Designing a minibinder against a BON domain-containing protein

The target is a BON domain-containing protein from Neisseriales: MKRIASRTLLLAALACSGAFAAHAVYADDAAVAAPTDEQLAISVKQVLDAEPELKPLDLKVSSKKGEVTIEGVMTDDQQMFKAGQAAEKVPGVKFVINKMEQKG

The starting binder is: SIAAMMAEIRRRALRLAGYFLENFEKLLKLKEKEGPKSEEAFERRKRALKEIYVKNLEKLLKKAKENGAEEQIKLIEEKIKKIEEIVANN

The two are predicted to dock like this:
Amino acid sequence: MKRIASRTLLLAALACSGAFAAHAVYADDAAVAAPTDEQLAISVKQVLDAEPELKPLDLKVSSKKGEVTIEGVMTDDQQMFKAGQAAEKVPGVKFVINKMEQKG
Amino acid sequence: SIAAMMAEIRRRALRLAGYFLENFEKLLKLKEKEGPKSEEAFERRKRALKEIYVKNLEKLLKKAKENGAEEQIKLIEEKIKKIEEIVANN
């Protein structure tokens, strides 16, 4: 059982980066499910925190069936646009509900 | 300065209205893609978009009123009305 590749769908994939890249192509649908809502929220949060303008806002991200909600207080309404644009590029996001509010 | 503040209020009102329209267009495309079984989700998302953008525009309206920015008040009220009309008609 130490042969990880025995799983078969994987399976075909492996021993080297090239074969694993080809395996990633092979190890397709059954091995790769859509992200859970928790995984998606984490991924979106990471993308938002990678933006220097957005990181200080400490935005809160949640997901429900691929519908991502972003919450927080913004200091500039362009931050709302940037956050939504970044979030929608994350694989698995169906729709972004951007609940950011202007302070003041 | 007062002039700078009024220009900022105008700029923000136009941006918020534009962001609403862009996101509403995305919502309509998603409804078309998901088909008739998505009606409940569409209605929920539609209401959420309206509430979010109207809320932010209302905060801006309050600021415009506090500063006597008459033209900006009219602009913001027009944008809120337009958002409400778009939502009511879709």

Every structure and binding outcome here is a computer prediction, not a measurement.

Q: Ile52, in the binder's second helix, rests against target Asn98 and Lys99. What does the replacement I52E do?

A: Predicted affinity is lower, so the starting design remains the running best. Glu52 keeps Asn98 but loses Lys99. Elsewhere, binder Tyr19 reaches target Gln78 while binder Leu49 leaves target Phe95. A charged side chain may fit here less well than a nonpolar one.

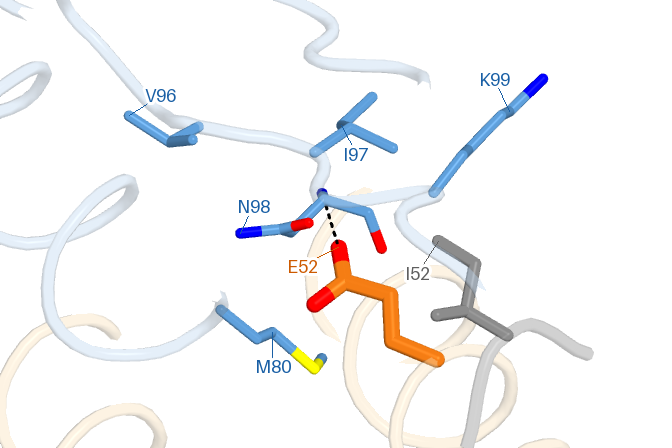
I52E near target Asn98 and Lys99, with the old side chain gray, the new one orange and target residues blue. Throughout, dashed lines are the polar contacts of just the one model drawn; a bond that most other predictions lack is treated as absent in the text.

Q: Asn23, in the binder's first helix, only grazes target Phe95. How does N23T fare?

A: This candidate is predicted to bind better and becomes the running best. Thr23 settles against Phe95, and binder Arg12 gains a salt bridge to target Asp77. Threonine's methyl group probably suits the aromatic ring better than a polar amide does.

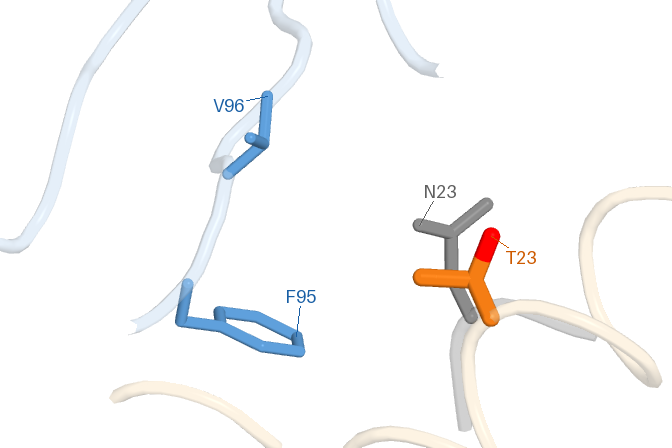
N23T beside target Phe95 and Val96.

Q: Binder Asn56, in the second helix, hydrogen-bonds to the target backbone at Met100 and Gln102. What follows from N56H?

A: Predicted affinity is higher, and N56H is carried forward. His56 retains the Met100 bond and adds contact with target Met80, although binder Arg12 and Ile52 lose some packing. The ring seems useful because it combines hydrogen bonding with a surface for methionine to lie against.

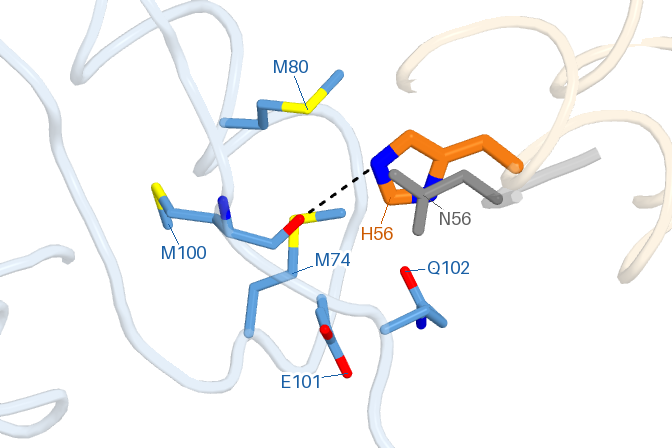
N56H with target Met80, Met100 and Gln102.

Q: Binder Thr23 now lies against target Phe95. What happens with T23L?

A: The candidate is predicted to bind worse, so threonine stays. Leu23 loses Phe95 and only brushes target Glu88, whose packing with binder Lys26 is lost. Leucine is more hydrophobic, but perhaps too large for this spot.

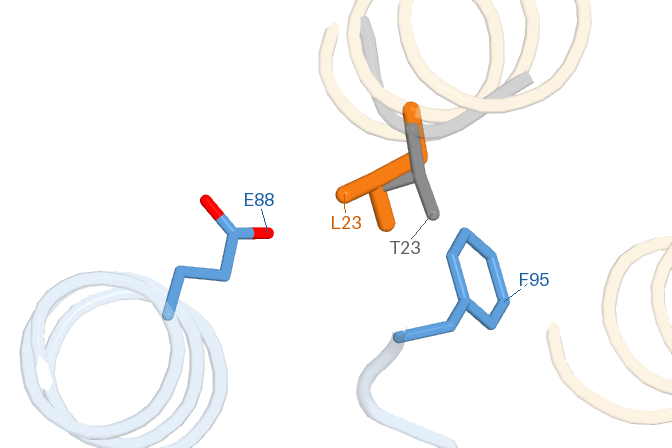
T23L near target Glu88 and Phe95.

Q: Arg45, in the binder's second helix, forms a salt bridge with target Glu67 and leans on target Phe95. How does R45L compare?

A: Predicted affinity is about the same, and the running best stands. Leu45 contacts target Glu67, Phe95 and Ile97, while binder Lys59 pairs with target Glu101. These gains may offset the lost salt bridge.

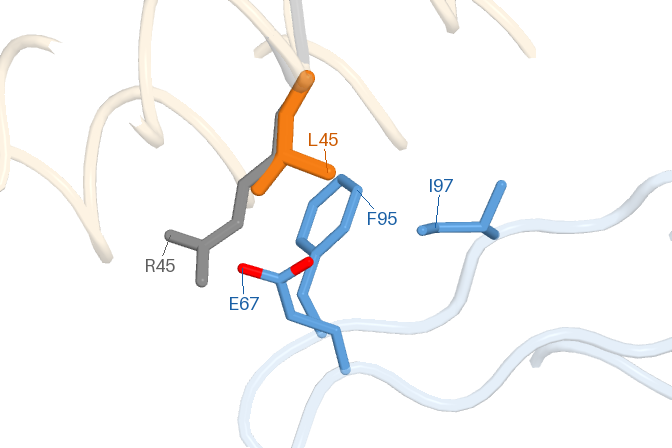
R45L with target Glu67, Phe95 and Ile97, the old binder overlaid on the new pose.

Q: Binder Leu16, in the first helix, touches target Phe81, and binder Tyr53, in the second, touches target Met80. What do L16F and Y53F do together?

A: The pair is predicted to bind better, and both join the running best. Phe16 lies against target Asp77, and Phe53 keeps Met80. Binder Arg12 regains its packing with Asp77, and binder Tyr19 hydrogen-bonds to target Asn98. The helices may seat more snugly, but neither replacement can be credited alone.

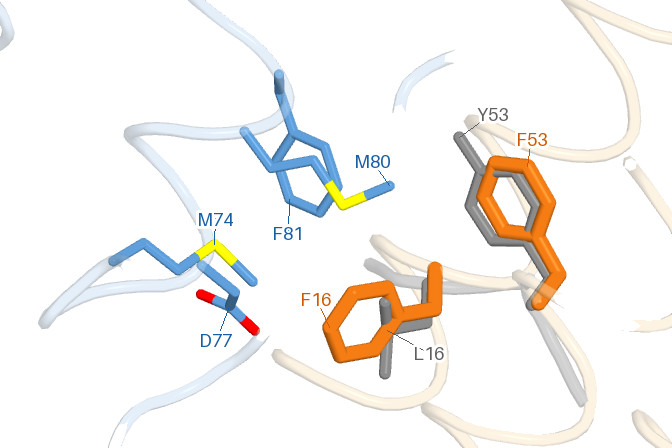
L16F and Y53F among target Asp77, Met80 and Phe81.

Q: Lys59, in the binder's second helix, makes only glancing contact with target Gln102. What comes of reversing its charge with K59E?

A: There is little change in predicted affinity, and the replacement is not kept. Glu59 has no lasting target contact, which suggests that the position is peripheral.

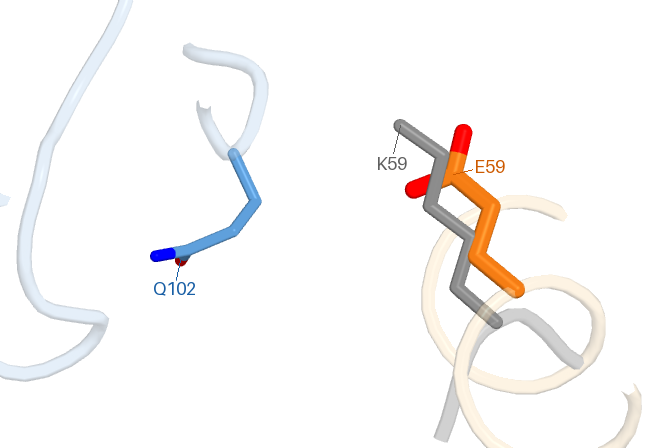
K59E near target Gln102.

Q: Binder Leu30, in the first helix, sits against target Lys94 and Phe95, while binder Arg45 pairs with target Glu67 and also touches Phe95. What about L30D with R45E?

A: Predicted affinity is far lower, and both are discarded. Asp30 scarcely reaches Lys94 and Phe95. Glu45 still touches Phe95 but puts its negative charge beside Glu67, and binder Tyr19 loses its bond to target Asn98. Lost nonpolar contact and charge repulsion are both plausible causes, and this candidate cannot separate them.

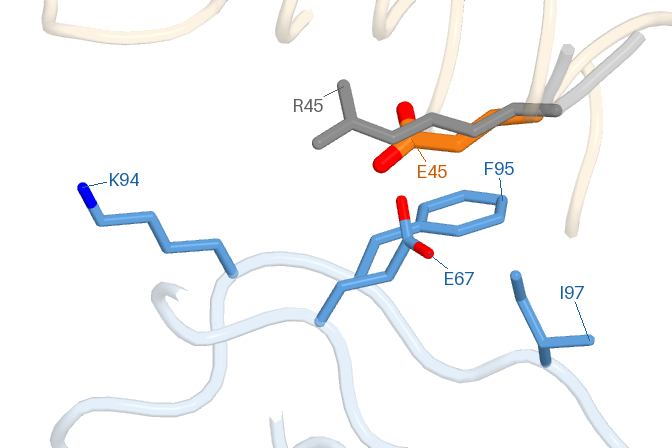
R45E with target Glu67, Lys94 and Phe95.

Q: Binder Phe16 contacts target Asp77, and Leu49, in the binder's second helix, contacts target Phe95. How does a candidate with F16D and L49I do?

A: It is predicted to bind worse and is set aside. Ile49 keeps Phe95, but Asp16 finds no steady partner and the binder shifts. Binder Arg12 leaves Asp77 for target Gln102 and Gly104, and binder Arg11 takes over the salt bridge. An acid near Asp77 may be unwelcome, though isoleucine's shape could also contribute.

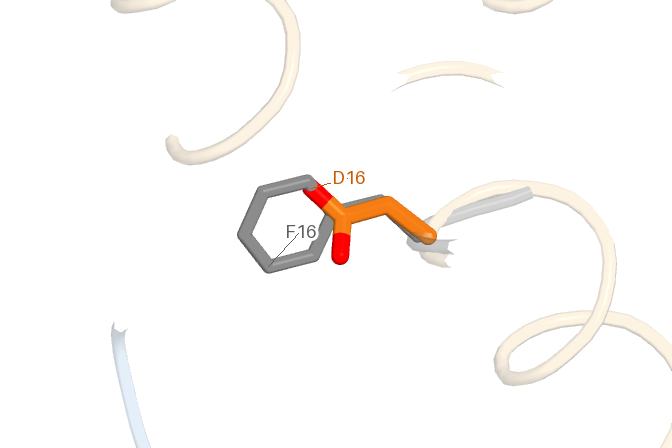
F16D with the old binder overlaid on the new pose and no target residue close enough to draw.

Q: Arg15, in the binder's first helix, makes a salt bridge to target Asp77 and lies along target Gln78. What is the effect of R15E?

A: Predicted binding holds roughly level, so arginine stays. Glu15 hydrogen-bonds to Gln78 and touches target Phe81, which may compensate for the missing salt bridge.

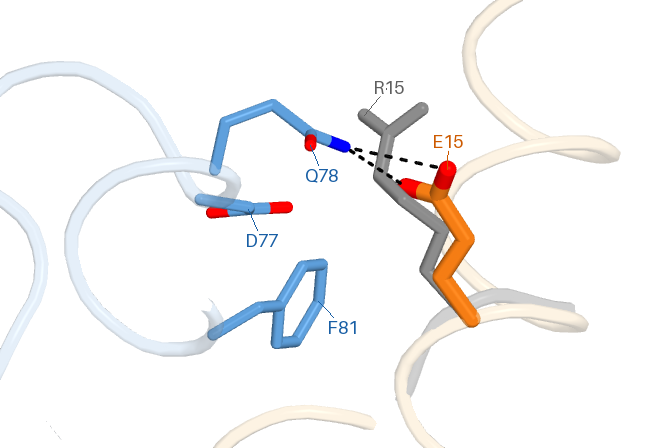
R15E with target Asp77, Gln78 and Phe81.

Q: Binder Leu27, in the first helix, rests on target Phe95. Where does L27I lead?

A: It leads to lower predicted affinity, and leucine is retained. Ile27 still meets Phe95, as binder Lys26 now does, while binder Glu22 comes close to the like-charged target Glu88. That repulsion or the altered branching might matter, but the contacts give no clear explanation.

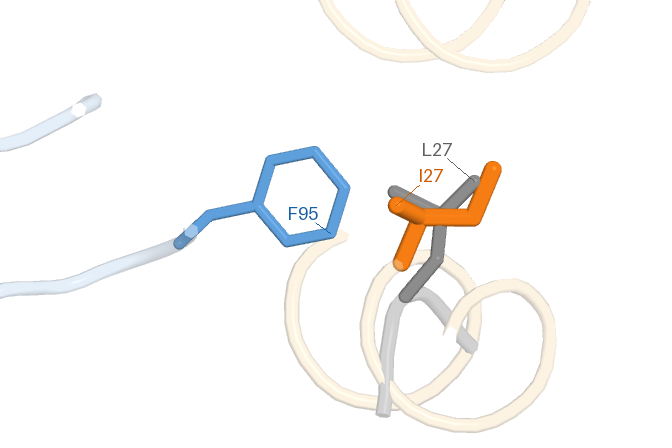
L27I beside target Phe95.

Q: Tyr19, in the binder's first helix, touches target Met80 and Phe81 and hydrogen-bonds to target Asn98. What does Y19N change?

A: The candidate is predicted to bind about as well, and the running best is unchanged. Asn19 keeps only Phe81. The contacts do not explain why this loss costs so little.

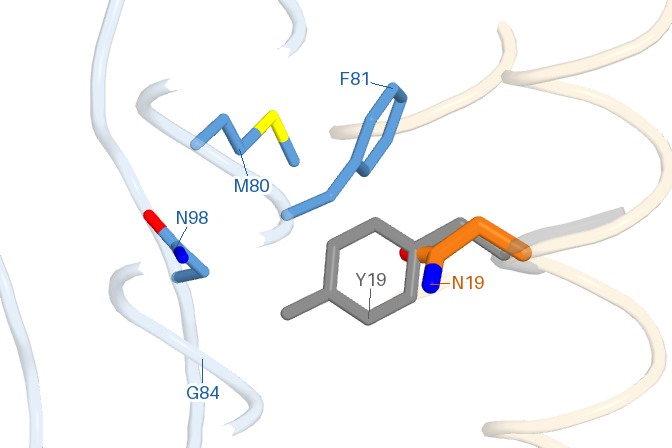
Y19N with target Met80, Phe81 and Asn98.

Q: Binder Lys55, in the second helix, forms a salt bridge with target Glu101. How does K55R turn out?

A: Predicted affinity hardly moves, and lysine stays. Arg55 makes the same bridge, and binder Lys59 also pairs with Glu101. Either positive side chain appears to serve.

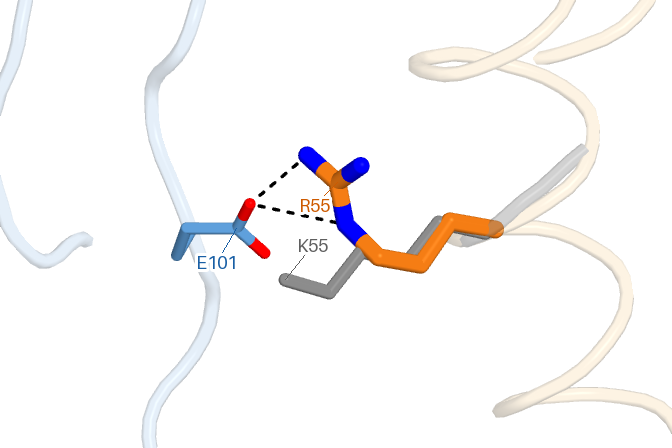
K55R beside target Glu101.

Q: Binder His56 lies against target Met80 and hydrogen-bonds to the backbone of target Met100. What results from H56Y?

A: This candidate is predicted to bind far worse and is dropped. Tyr56 loses both interactions and only skims target Met74, Asp77 and Gln102. Binder Phe53 also leaves Met80, although binder Phe16 reaches it. The larger ring probably cannot fit where histidine makes its backbone bond.

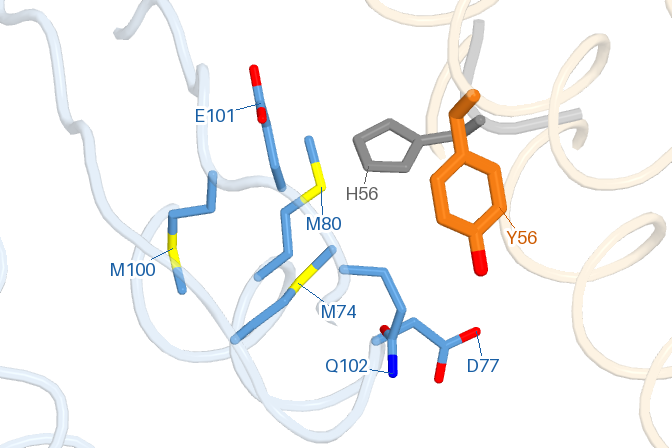
H56Y among target Met74, Asp77, Met80, Met100 and Gln102.

Q: Binder Leu49 sits against target Phe95. What happens when L49F puts a ring there?

A: Predicted affinity is much lower, so leucine remains. Phe49 still touches Phe95, but binder Thr23, Tyr19 and Phe53 lose their respective interactions with target Phe95, Asn98 and Met80. The extra bulk likely unsettles the surrounding interface.

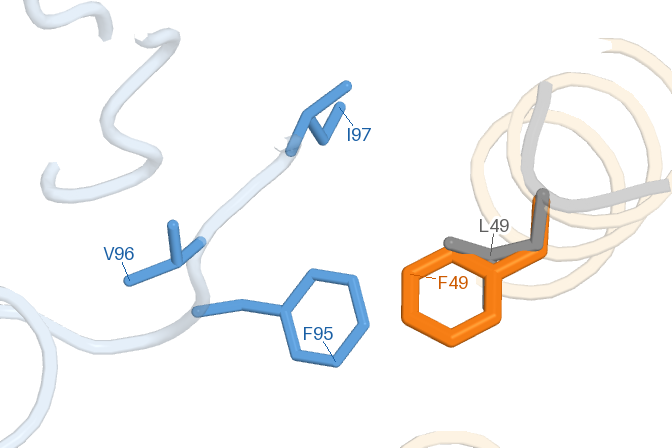
L49F with target Phe95, Val96 and Ile97.

Q: Arg12, in the binder's first helix, lies against target Asp77 and forms a salt bridge with it. How does R12N fare?

A: Predicted affinity is similar, and the replacement is not adopted. Asn12 hydrogen-bonds to target Gln78, binder Arg15 loses Asp77 and Gln78, and binder Phe16 gains target Met80. The salt bridges to Asp77 seem dispensable, at least when other contacts form.

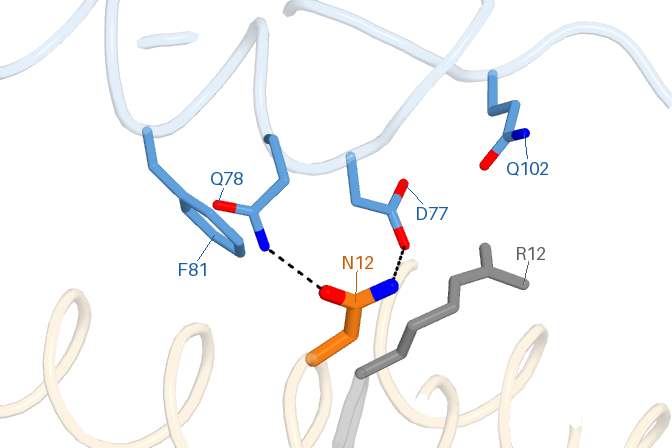
R12N near target Asp77 and Gln78.

Q: Binder Thr23 touches target Phe95, and binder His56 engages target Met80 and the Met100 backbone. What do T23N and H56N do together?

A: With both starting residues restored, the candidate is predicted to bind far worse, and the running best holds. Each asparagine makes only faint contacts. Binder Tyr19 loses its bond to target Asn98, though binder Ile52 now touches that residue. This agrees with the earlier separate gains from threonine and histidine, without showing which reversal costs more.

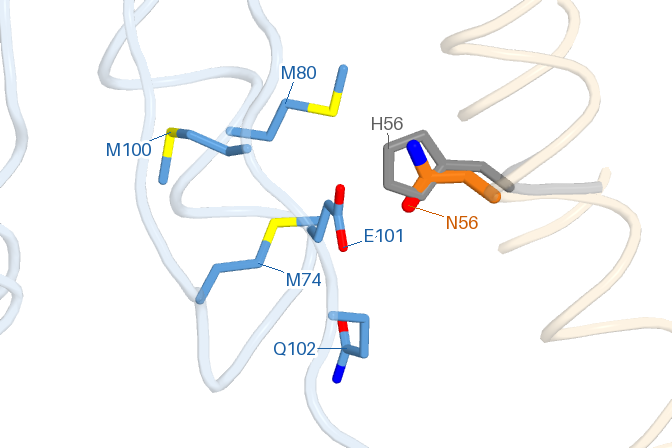
H56N with target Met74, Met80, Met100 and Gln102.

The best design overall carries L16F, N23T, Y53F and N56H. Its interface is modelled with confidence, and it is predicted to bind far better than the start. Its sequence is: SIAAMMAEIRRRALRFAGYFLETFEKLLKLKEKEGPKSEEAFERRKRALKEIFVKHLEKLLKKAKENGAEEQIKLIEEKIKKIEEIVANN

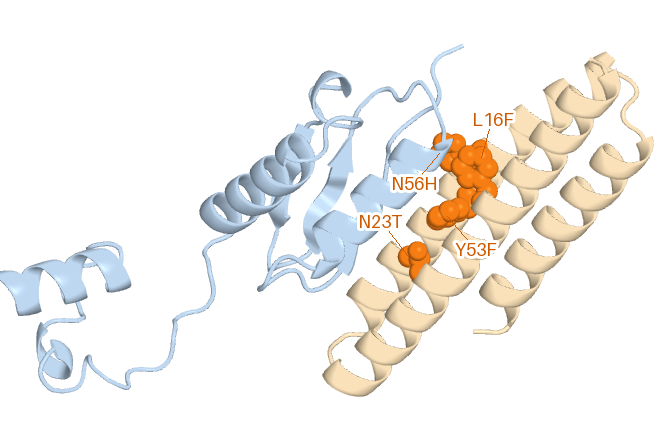
The whole final complex, with the target pale blue, the binder pale orange and side chains that differ from the start as orange spheres.

The predictions favor a binder that fits closely around target Phe95 and Met80. Around Phe95, they prefer a compact threonine at binder position 23 and leucines at 27 and 49, with Leu30 supported only by a paired replacement. At Met80, they prefer binder His56, which also bonds to the target's Met100 backbone. Binder Phe16 and Phe53 are favored as a pair.

The salt bridges appear more forgiving: binder positions 12, 15, 45 and 55 each accept a replacement with little predicted change, as do 19 and 59. The predictions argue against extra bulk at binder positions 23, 49 and 56, asparagine at 23 or 56, isoleucine at 27 and glutamate at 52. They also caution against acids at 16, 30 and 45, although each appears only alongside another replacement.